The target is an EF-hand domain pair from a putative EF-hand domain-containing protein of Strigomonadinae.

Target sequence: MTLNEAQKNQVRLHFLLLDEDSDGKIEVSQLGSFLRAAGLYPTDAEVQGITGVVDPDGTGQVTEERALEAVESLWPRRTSAEELREAFKVLDEDSDGYLTATDLRHILVNLGLKLSQEEADKVIAMVDKDDESFINIDDLITLLMTPKPLR

Starting binder: MELEELLREMYRDFMGAESLEEMLDMIQYRIEIFVEEYREARERLKEEGSEEAKEEVRFLREVLIALLELWDEVYYSLELEEEAEEEENQ

Folding the sequences together gives this model.
């Protein structure tokens, strides 16, 4: 399984934001954080193994092309939707497959993009297609599986 | 203009979209604009090294991070809708 071109472009933008010197390279120490920002959760051993592939000469630096290769090699092993669904069953006290819109709105307003209440309601309406004020866990899994840029 | 004000204005525009596809296109357009500004700000920082240049780079970086987060959320929502439609047509 490989990334499509739109996904590759967004991964390249993540790299651009890390490449503070604009020399086309990031530090090997940033590789793990870069992979996690792309929505991958490698073990320390996996990061070390990939480091040997992308920086074989031990320069301490990784090019954009090599960083993209690292993302592609881990892409088939991303956390599955089924694993996320099982985790959310713990939060779903009624076991009905939904979370409240209030909980999601709180996250959108306070933690994520700091939307207004009105703007958060529109985003919730985009994922809550039945206008029930509850968010389908499958739709929430989509949001959580989306890659996140580094801060 | 403050970061939070700029983001609210852009997000308000995005909420005017009639579909996820339109919203994604609007976000992508803003990303492309801010990538160009970010590259230019990075060049100014290299040339000047001023605190004003550093603040500009930091500001644009935060704008891009917020837009990328939103783009990814909308992109994956749209991808799942398309997969469901393909399964129904099978």
């Amino acid at each position: 399984m490989t990334l499509n071109e739109a996904q590759k472009n967004q991964v390249r933008l993540h790299f651009l934001l890390l490449d503070e010197d604009s020399d086309g390279k990031i530090e090997v120490s940033q590789l793990g954080s870069f992979l996690r920002a792309a929505g991958l959760y490698p073990t320390d051993a996996e990061v070390q193994g990939i480091t040997g592939v992308v920086d074989p000469d031990g320069t301490g630096q990784v090019t954009e092309e090599r960083a993209l290769e690292a993302v592609e090699s881990l892409w088939p092993r991303r956390t599955s939707a089924e694993e996320l669904r099982e985790a959310f069953k713990v939060l779903d006290e009624d076991s009905d497959g939904y979370l409240t819109a209030t909980d999601l709105r709180h996250i959108l307003v306070n933690l994520g993009l700091k939307l207004s209440q009105e703007e958060a309601d529109k985003v919730i309406a985009m994922v809550d297609k039945d206008d029930e004020s509850f968010i389908n866990i499958d739709d929430l899994i989509t949001l959580l599986m989306t890659p996140k840029p580094l801060r | 203009m403050e970061l939070e004000e700029l983001l609210r204005e852009m997000y308000r525009d995005f909420m005017g979209a009639e579909s996820l596809e339109e919203m994604l296109d609007m976000i992508q357009y803003r990303i492309e604009i801010f990538v160009e500004e970010y590259r230019e700000a990075r060049e100014r920082l290299k040339e000047e090294g001023s605190e004003e240049a550093k603040e500009e780079v930091r500001f644009l970086r935060e704008v891009l991070i917020a837009l990328l987060e939103l783009w990814d959320e909308v992109y994956y929502s749209l991808e799942l809708e398309e997969e469901a439609e393909e399964e129904e047509n099978q």

All structures and binding outcomes here are computed predictions, not assay results.

The first variant combined E62A, D72T and Y76F, and predicted binding dropped relative to the starting binder. These mutations removed two negative charges and a hydroxyl from the binder's third helix. Neither sequence could be placed reliably on the target, so there were no contacts to explain the drop.

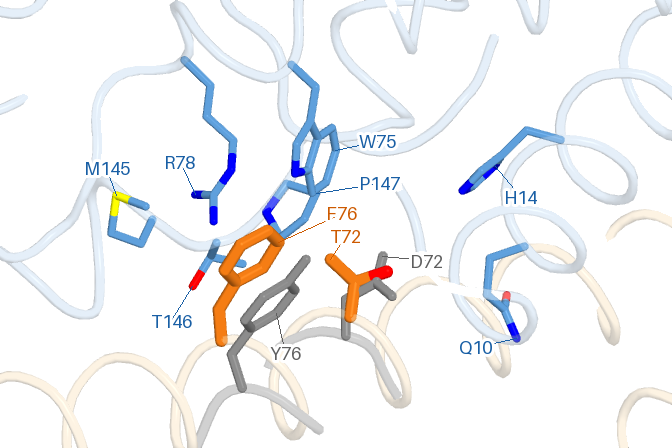
Binder mutations Y76F and D72T near target H14, M145, T146 and P147, with old side chains gray, new ones orange and target residues blue. Each close-up shows one of several predicted models, with close polar atoms joined by dashes; some don't hold up in repeat predictions, and the text doesn't count them.

With E62L, L68F, E73D and Y76T in the same helix, predicted binding went down. This variant also lacked a dependable binding position, leaving the cause unclear. The starting binder remained the current lead.

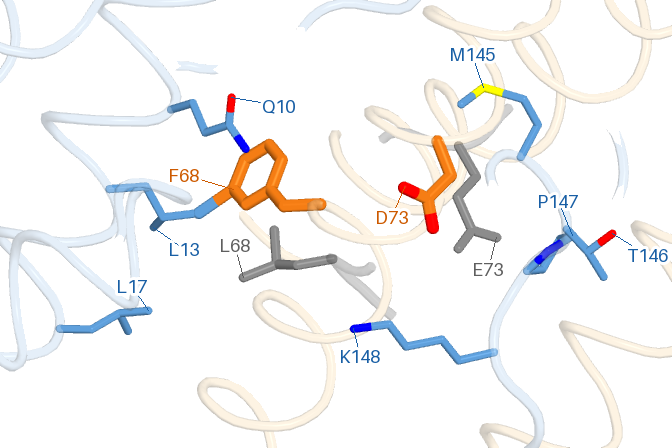
L68F and E73D with target Q10, L13, L17 and M145 through K148.

Taken together, I65L, D72N and Y76A appeared to favor binding strongly in the model, and a well-defined complex emerged. The binder's L65 lay against target L17, P149 and R151. Its N72 hydrogen-bonded to the backbone of target P147, and its A76 sat against target M145 and T146.

An amide can donate a hydrogen bond to a backbone carbonyl where a charged aspartate cannot, and alanine may have allowed a closer approach than tyrosine. No mutation could be credited separately, and all three went into the new lead.

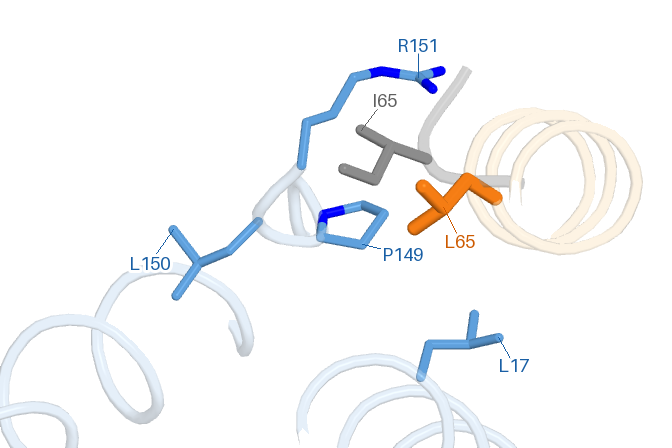
I65L with target L17, P149, L150 and R151.

The predicted effect of L64I, Y75H and A76S, judged against the current lead, was a large reduction. Previously the binder's L64 had touched target L13 and L17, Y75 had hydrogen-bonded to target N4 and Q7, and A76 had met target M145 and T146. Afterwards the binding position was uncertain. Altered branching, shorter reach or added polarity could each have contributed.

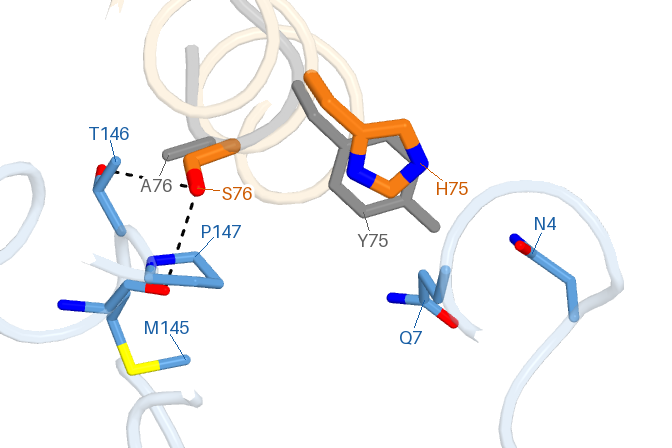
A76S and Y75H with target N4, Q7, M145, T146 and P147.

L64K was tried alone, and modelled binding fell sharply. The binder's leucine had covered target L13 and L17, whereas the lysine variant had no reliable placement. Putting a charge against two leucines probably carried a desolvation cost that nothing repaid.

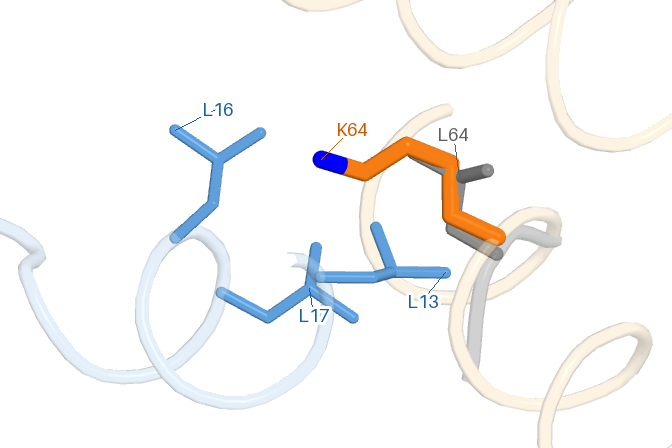
L64K laid onto the earlier design's pose, with target L13, L16 and L17.

With A84R, predicted binding stayed about the same. The binder's alanine had made no lasting contact. The arginine formed a salt bridge with target D138 but also approached the positive target R85, so attraction and repulsion may have cancelled. The lead was unchanged.

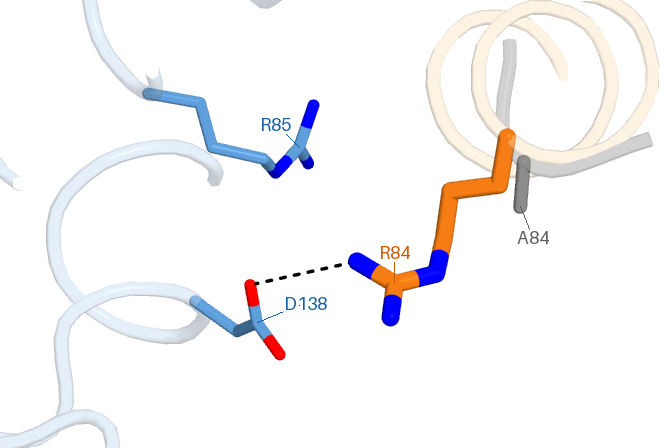
A84R with target R85 and D138.

As a set, D25E, N72S and E83A appeared to disfavor binding heavily in the model. The binder's S72 still touched target P147 but lacked asparagine's backbone hydrogen bond, plausibly because it was too short. Its A83 rested on target E82, where the glutamate had only skimmed target A81, E82 and R85. Binder position 25 made no steady contact either way.

Elsewhere, binder L65 lost target P149 and A76 lost target T146. Binder E87 gained a salt bridge to target K89, but new pairings of like charges also appeared. The missing hydrogen bond was a reasonable suspect, though it was not isolated.

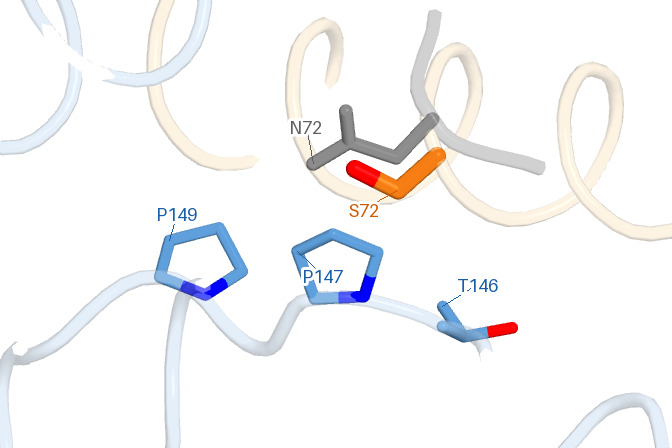
N72S with target T146, P147 and P149.

The computed effect of R39W, W71A and N72F was a steep loss, with no convincing complex. In the lead, binder R39 had grazed target L16, W71 had covered target A6 and Q10, and N72 had bonded to the target's P147 backbone. Alanine gave up a broad ring surface and phenylalanine could not supply that bond, so either might have mattered.

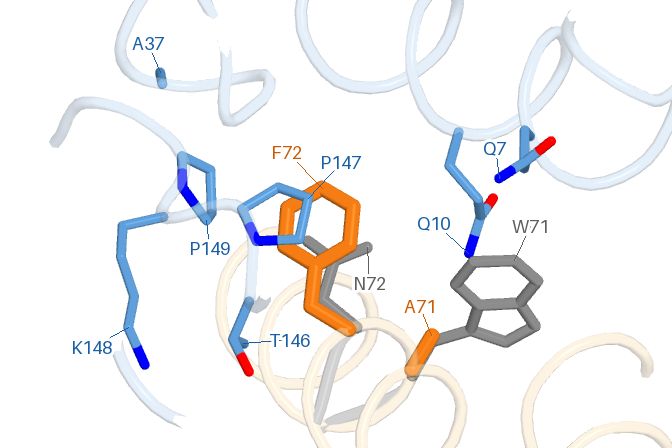
N72F and W71A laid onto the earlier design's pose, with target Q7, Q10, P147 and P149.

L65Q, W71N and E83V came next, and modelled binding dropped substantially. The binder no longer settled in a clear position. Polar amides had replaced its L65, which met target L17, P149 and R151, and its W71, which met target A6 and Q10. Losing that nonpolar surface seemed a likelier cause than changing the lightly engaged binder E83.

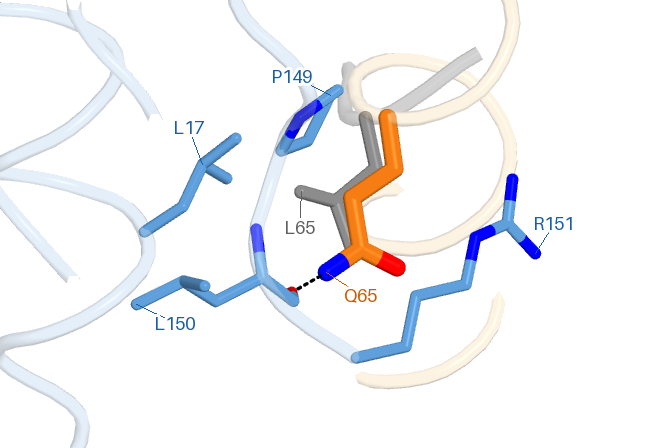
L65Q with target L17, P149, L150 and R151.

With R39Y, E69R, E73L and E87D, predicted binding went far down and the arrangement became uncertain. Binder E69 had touched target P149 and formed a salt bridge with target R151, so arginine there could have turned attraction into repulsion. The other mutations confounded that reading: binder E73 had rested on target T146, R39 had brushed target L16, and E87 had sat near the like-charged target E82.

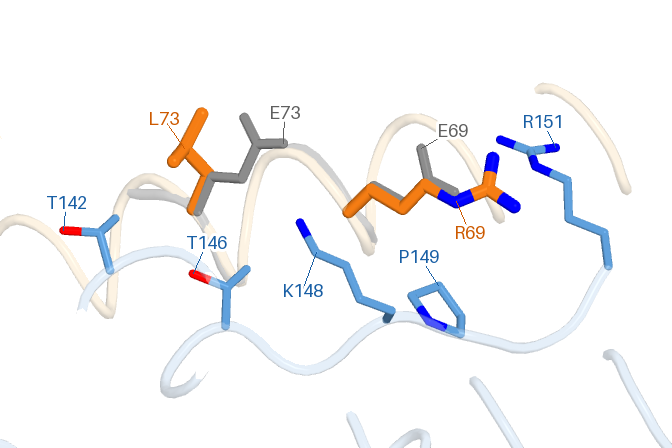
E69R and E73L laid onto the earlier design's pose, with target T146, P149 and R151.

Taken on its own, R61M appeared to disfavor binding strongly in the model. The binder's arginine had both leaned on target L17 and hydrogen-bonded to its backbone. With methionine, no trustworthy complex formed. Methionine offers a long nonpolar chain but no donor, which suggested that arginine's polar end was important.

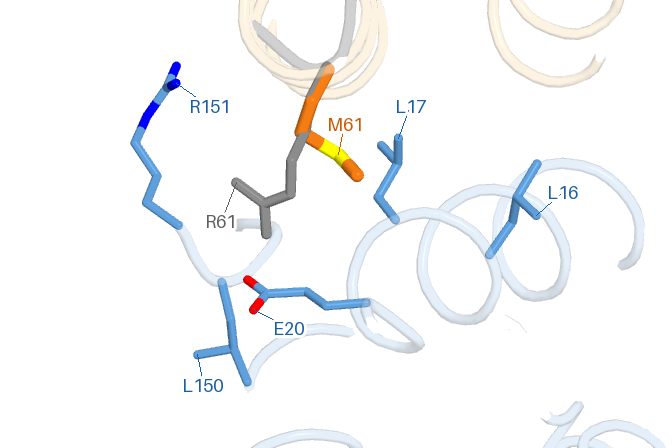
R61M laid onto the earlier design's pose, with target L16, L17, E20 and R151.

The predicted effect of I31Q, in the binder's second helix, was an improvement. Isoleucine had simply touched target L13. Glutamine kept that contact and added a hydrogen bond to target Q10, apparently suiting a spot where nonpolar and polar surfaces meet. I31Q was carried forward into the current lead.

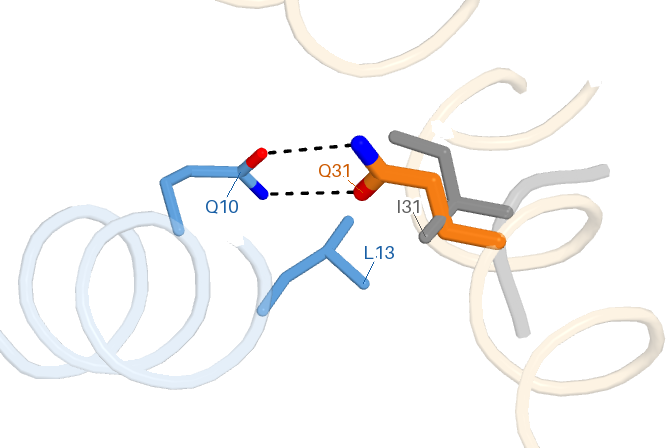
I31Q with target Q10 and L13.

A76L, L80M and E87R were tried together, and modelled binding held steady. Binder L76 reached target T142 and M145 in addition to T146, so this position could evidently take more than alanine. At binder position 80, the contact moved from target T142 to I141. Binder R87 turned a like-charge pairing with target E82 into a salt bridge, but came near target R85, while binder E83 drew closer to target E82. Gains and costs may have balanced, and none of these mutations was kept.

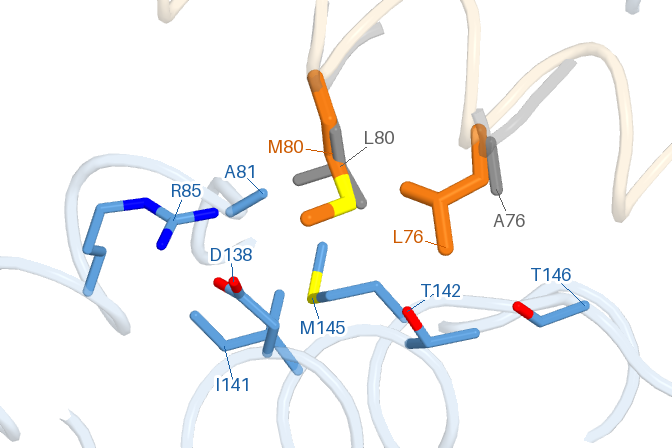
A76L and L80M with target I141, T142, M145 and T146.

With Q28S, L64H and L68H, predicted binding went down markedly and the binder shifted. Its H64 still touched target L13 and L17. Its H68 traded leucine's contacts with target Q10, L13, H14 and P149 for hydrogen bonds to target Q10 and the A37 backbone. Binder S28 also bonded to target Q10, where glutamine had only grazed target A6 and N9.

Binder R39 gained hydrogen bonds, but R61 lost its bond to target L17, and Y38 and E69 lost contact with target L16 and P149, respectively. The new polar interactions seemingly could not replace the snug fit of the leucines.

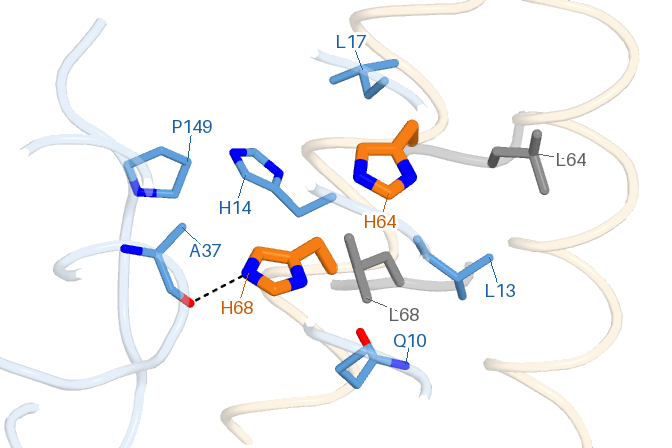
L68H and L64H with target Q10, L13, H14, L17, A37 and P149.

In combination, Q28E, A66N, L80V and A84R appeared to favor binding in the model. Binder V80 touched target I141 as well as T142, which leucine had already reached. Binder R84 again bridged to target D138 near R85, this time also resting against R85. Binder positions 28 and 66 stayed marginal, near target A6 and R151, respectively.

Meanwhile, binder E83 settled against target A81, E82 and R85, and binder E87 was no longer close to target E82. This end of the helix may have seated better. Since A84R alone had been neutral in an earlier lead, the gain could not be assigned to it. All four mutations were kept.

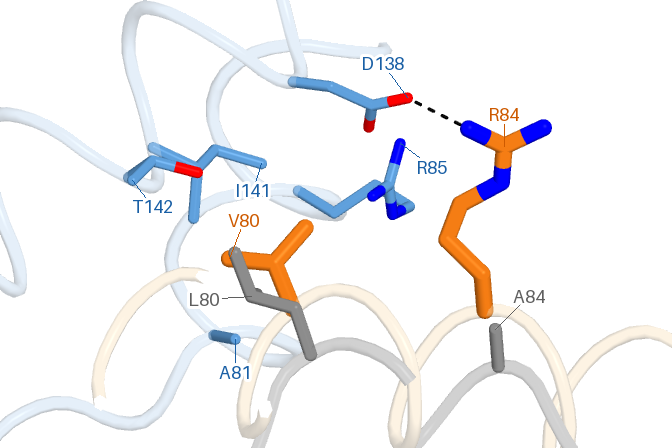
L80V and A84R with target A81, R85, D138, I141 and T142.

The predicted effect of E2S, V35T and Y75E was neutral. Binder E75 only brushed target Q7, giving up tyrosine's closer contact and its hydrogen bond to target N4. Binder T35 held target L16 more loosely than valine had, L68 lost target L13, and position 2 stayed off the interface. The contacts did not explain why these losses cost so little. The current lead stood.

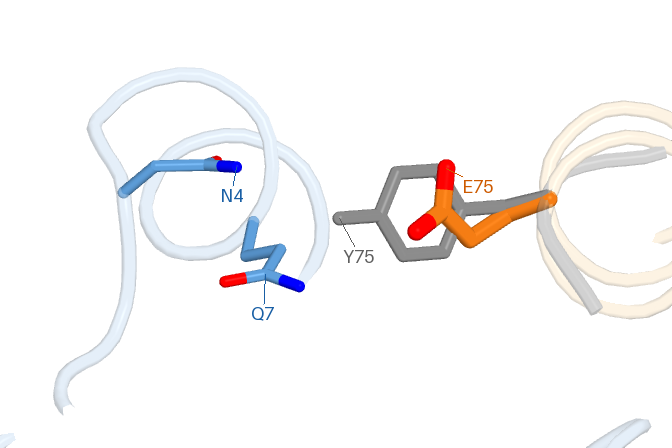
Y75E with target N4 and Q7.

M23R was tried, and modelled binding was essentially unchanged. Neither side chain at this position in the binder's second helix made steady contact with the target, consistent with that result. It was not kept.

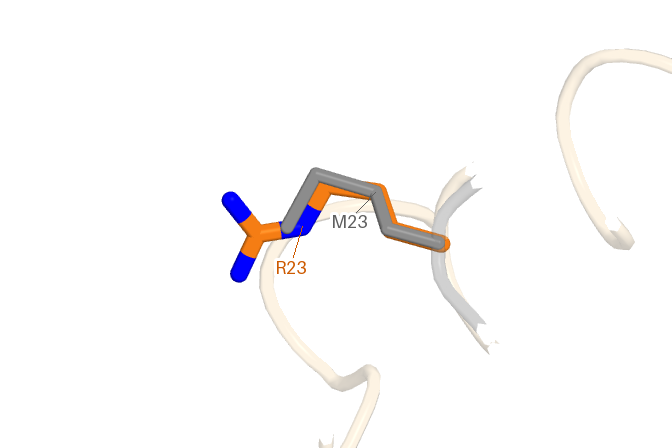
M23R, with no target residue close enough to be drawn.

The best design carried Q28E, I31Q, I65L, A66N, D72N, Y76A, L80V and A84R. It had a confidently modelled interface and was predicted to bind far better than the starting binder.

Final binder: MELEELLREMYRDFMGAESLEEMLDMIEYRQEIFVEEYREARERLKEEGSEEAKEEVRFLREVLLNLLELWNEVYASLEVEEEREEEENQ

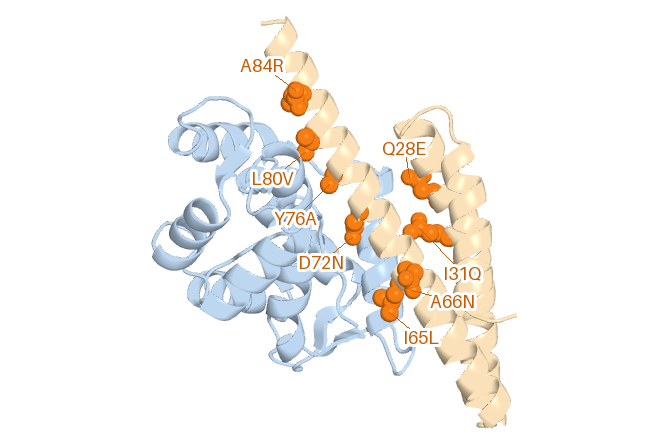
The final complex, with the target pale blue, the binder pale orange and side chains that differ from the start shown as orange spheres.

Overall, the predictions favored a nonpolar center, with binder L64, L65 and L68 covering target L13, L17 and P149. Binder V35 and Y38 lay against target L16, and W71 against target A6, Q7 and Q10. Around that center they favored well-placed hydrogen-bonding side chains: binder R61 to the target's L17 backbone, N72 to its P147 backbone and Q31 to its Q10. The evidence was cleanest at binder positions 31, 61 and 64, which were changed singly.

Farther out, the best model paired binder E62 and E69 with target R151, E79 with target R78, E83 and E87 with target R85, and R84 with target D138. Modest nonpolar residues suited binder positions 76 and 80, facing target I141, T142, M145 and T146, while positions 23 and 75 seemed forgiving. The predictions argued against charge at binder position 64 or removing the donor at 61. Less directly, they argued against polar replacements for the other central leucines, shrinking W71, replacing N72 or reversing the charge of E69.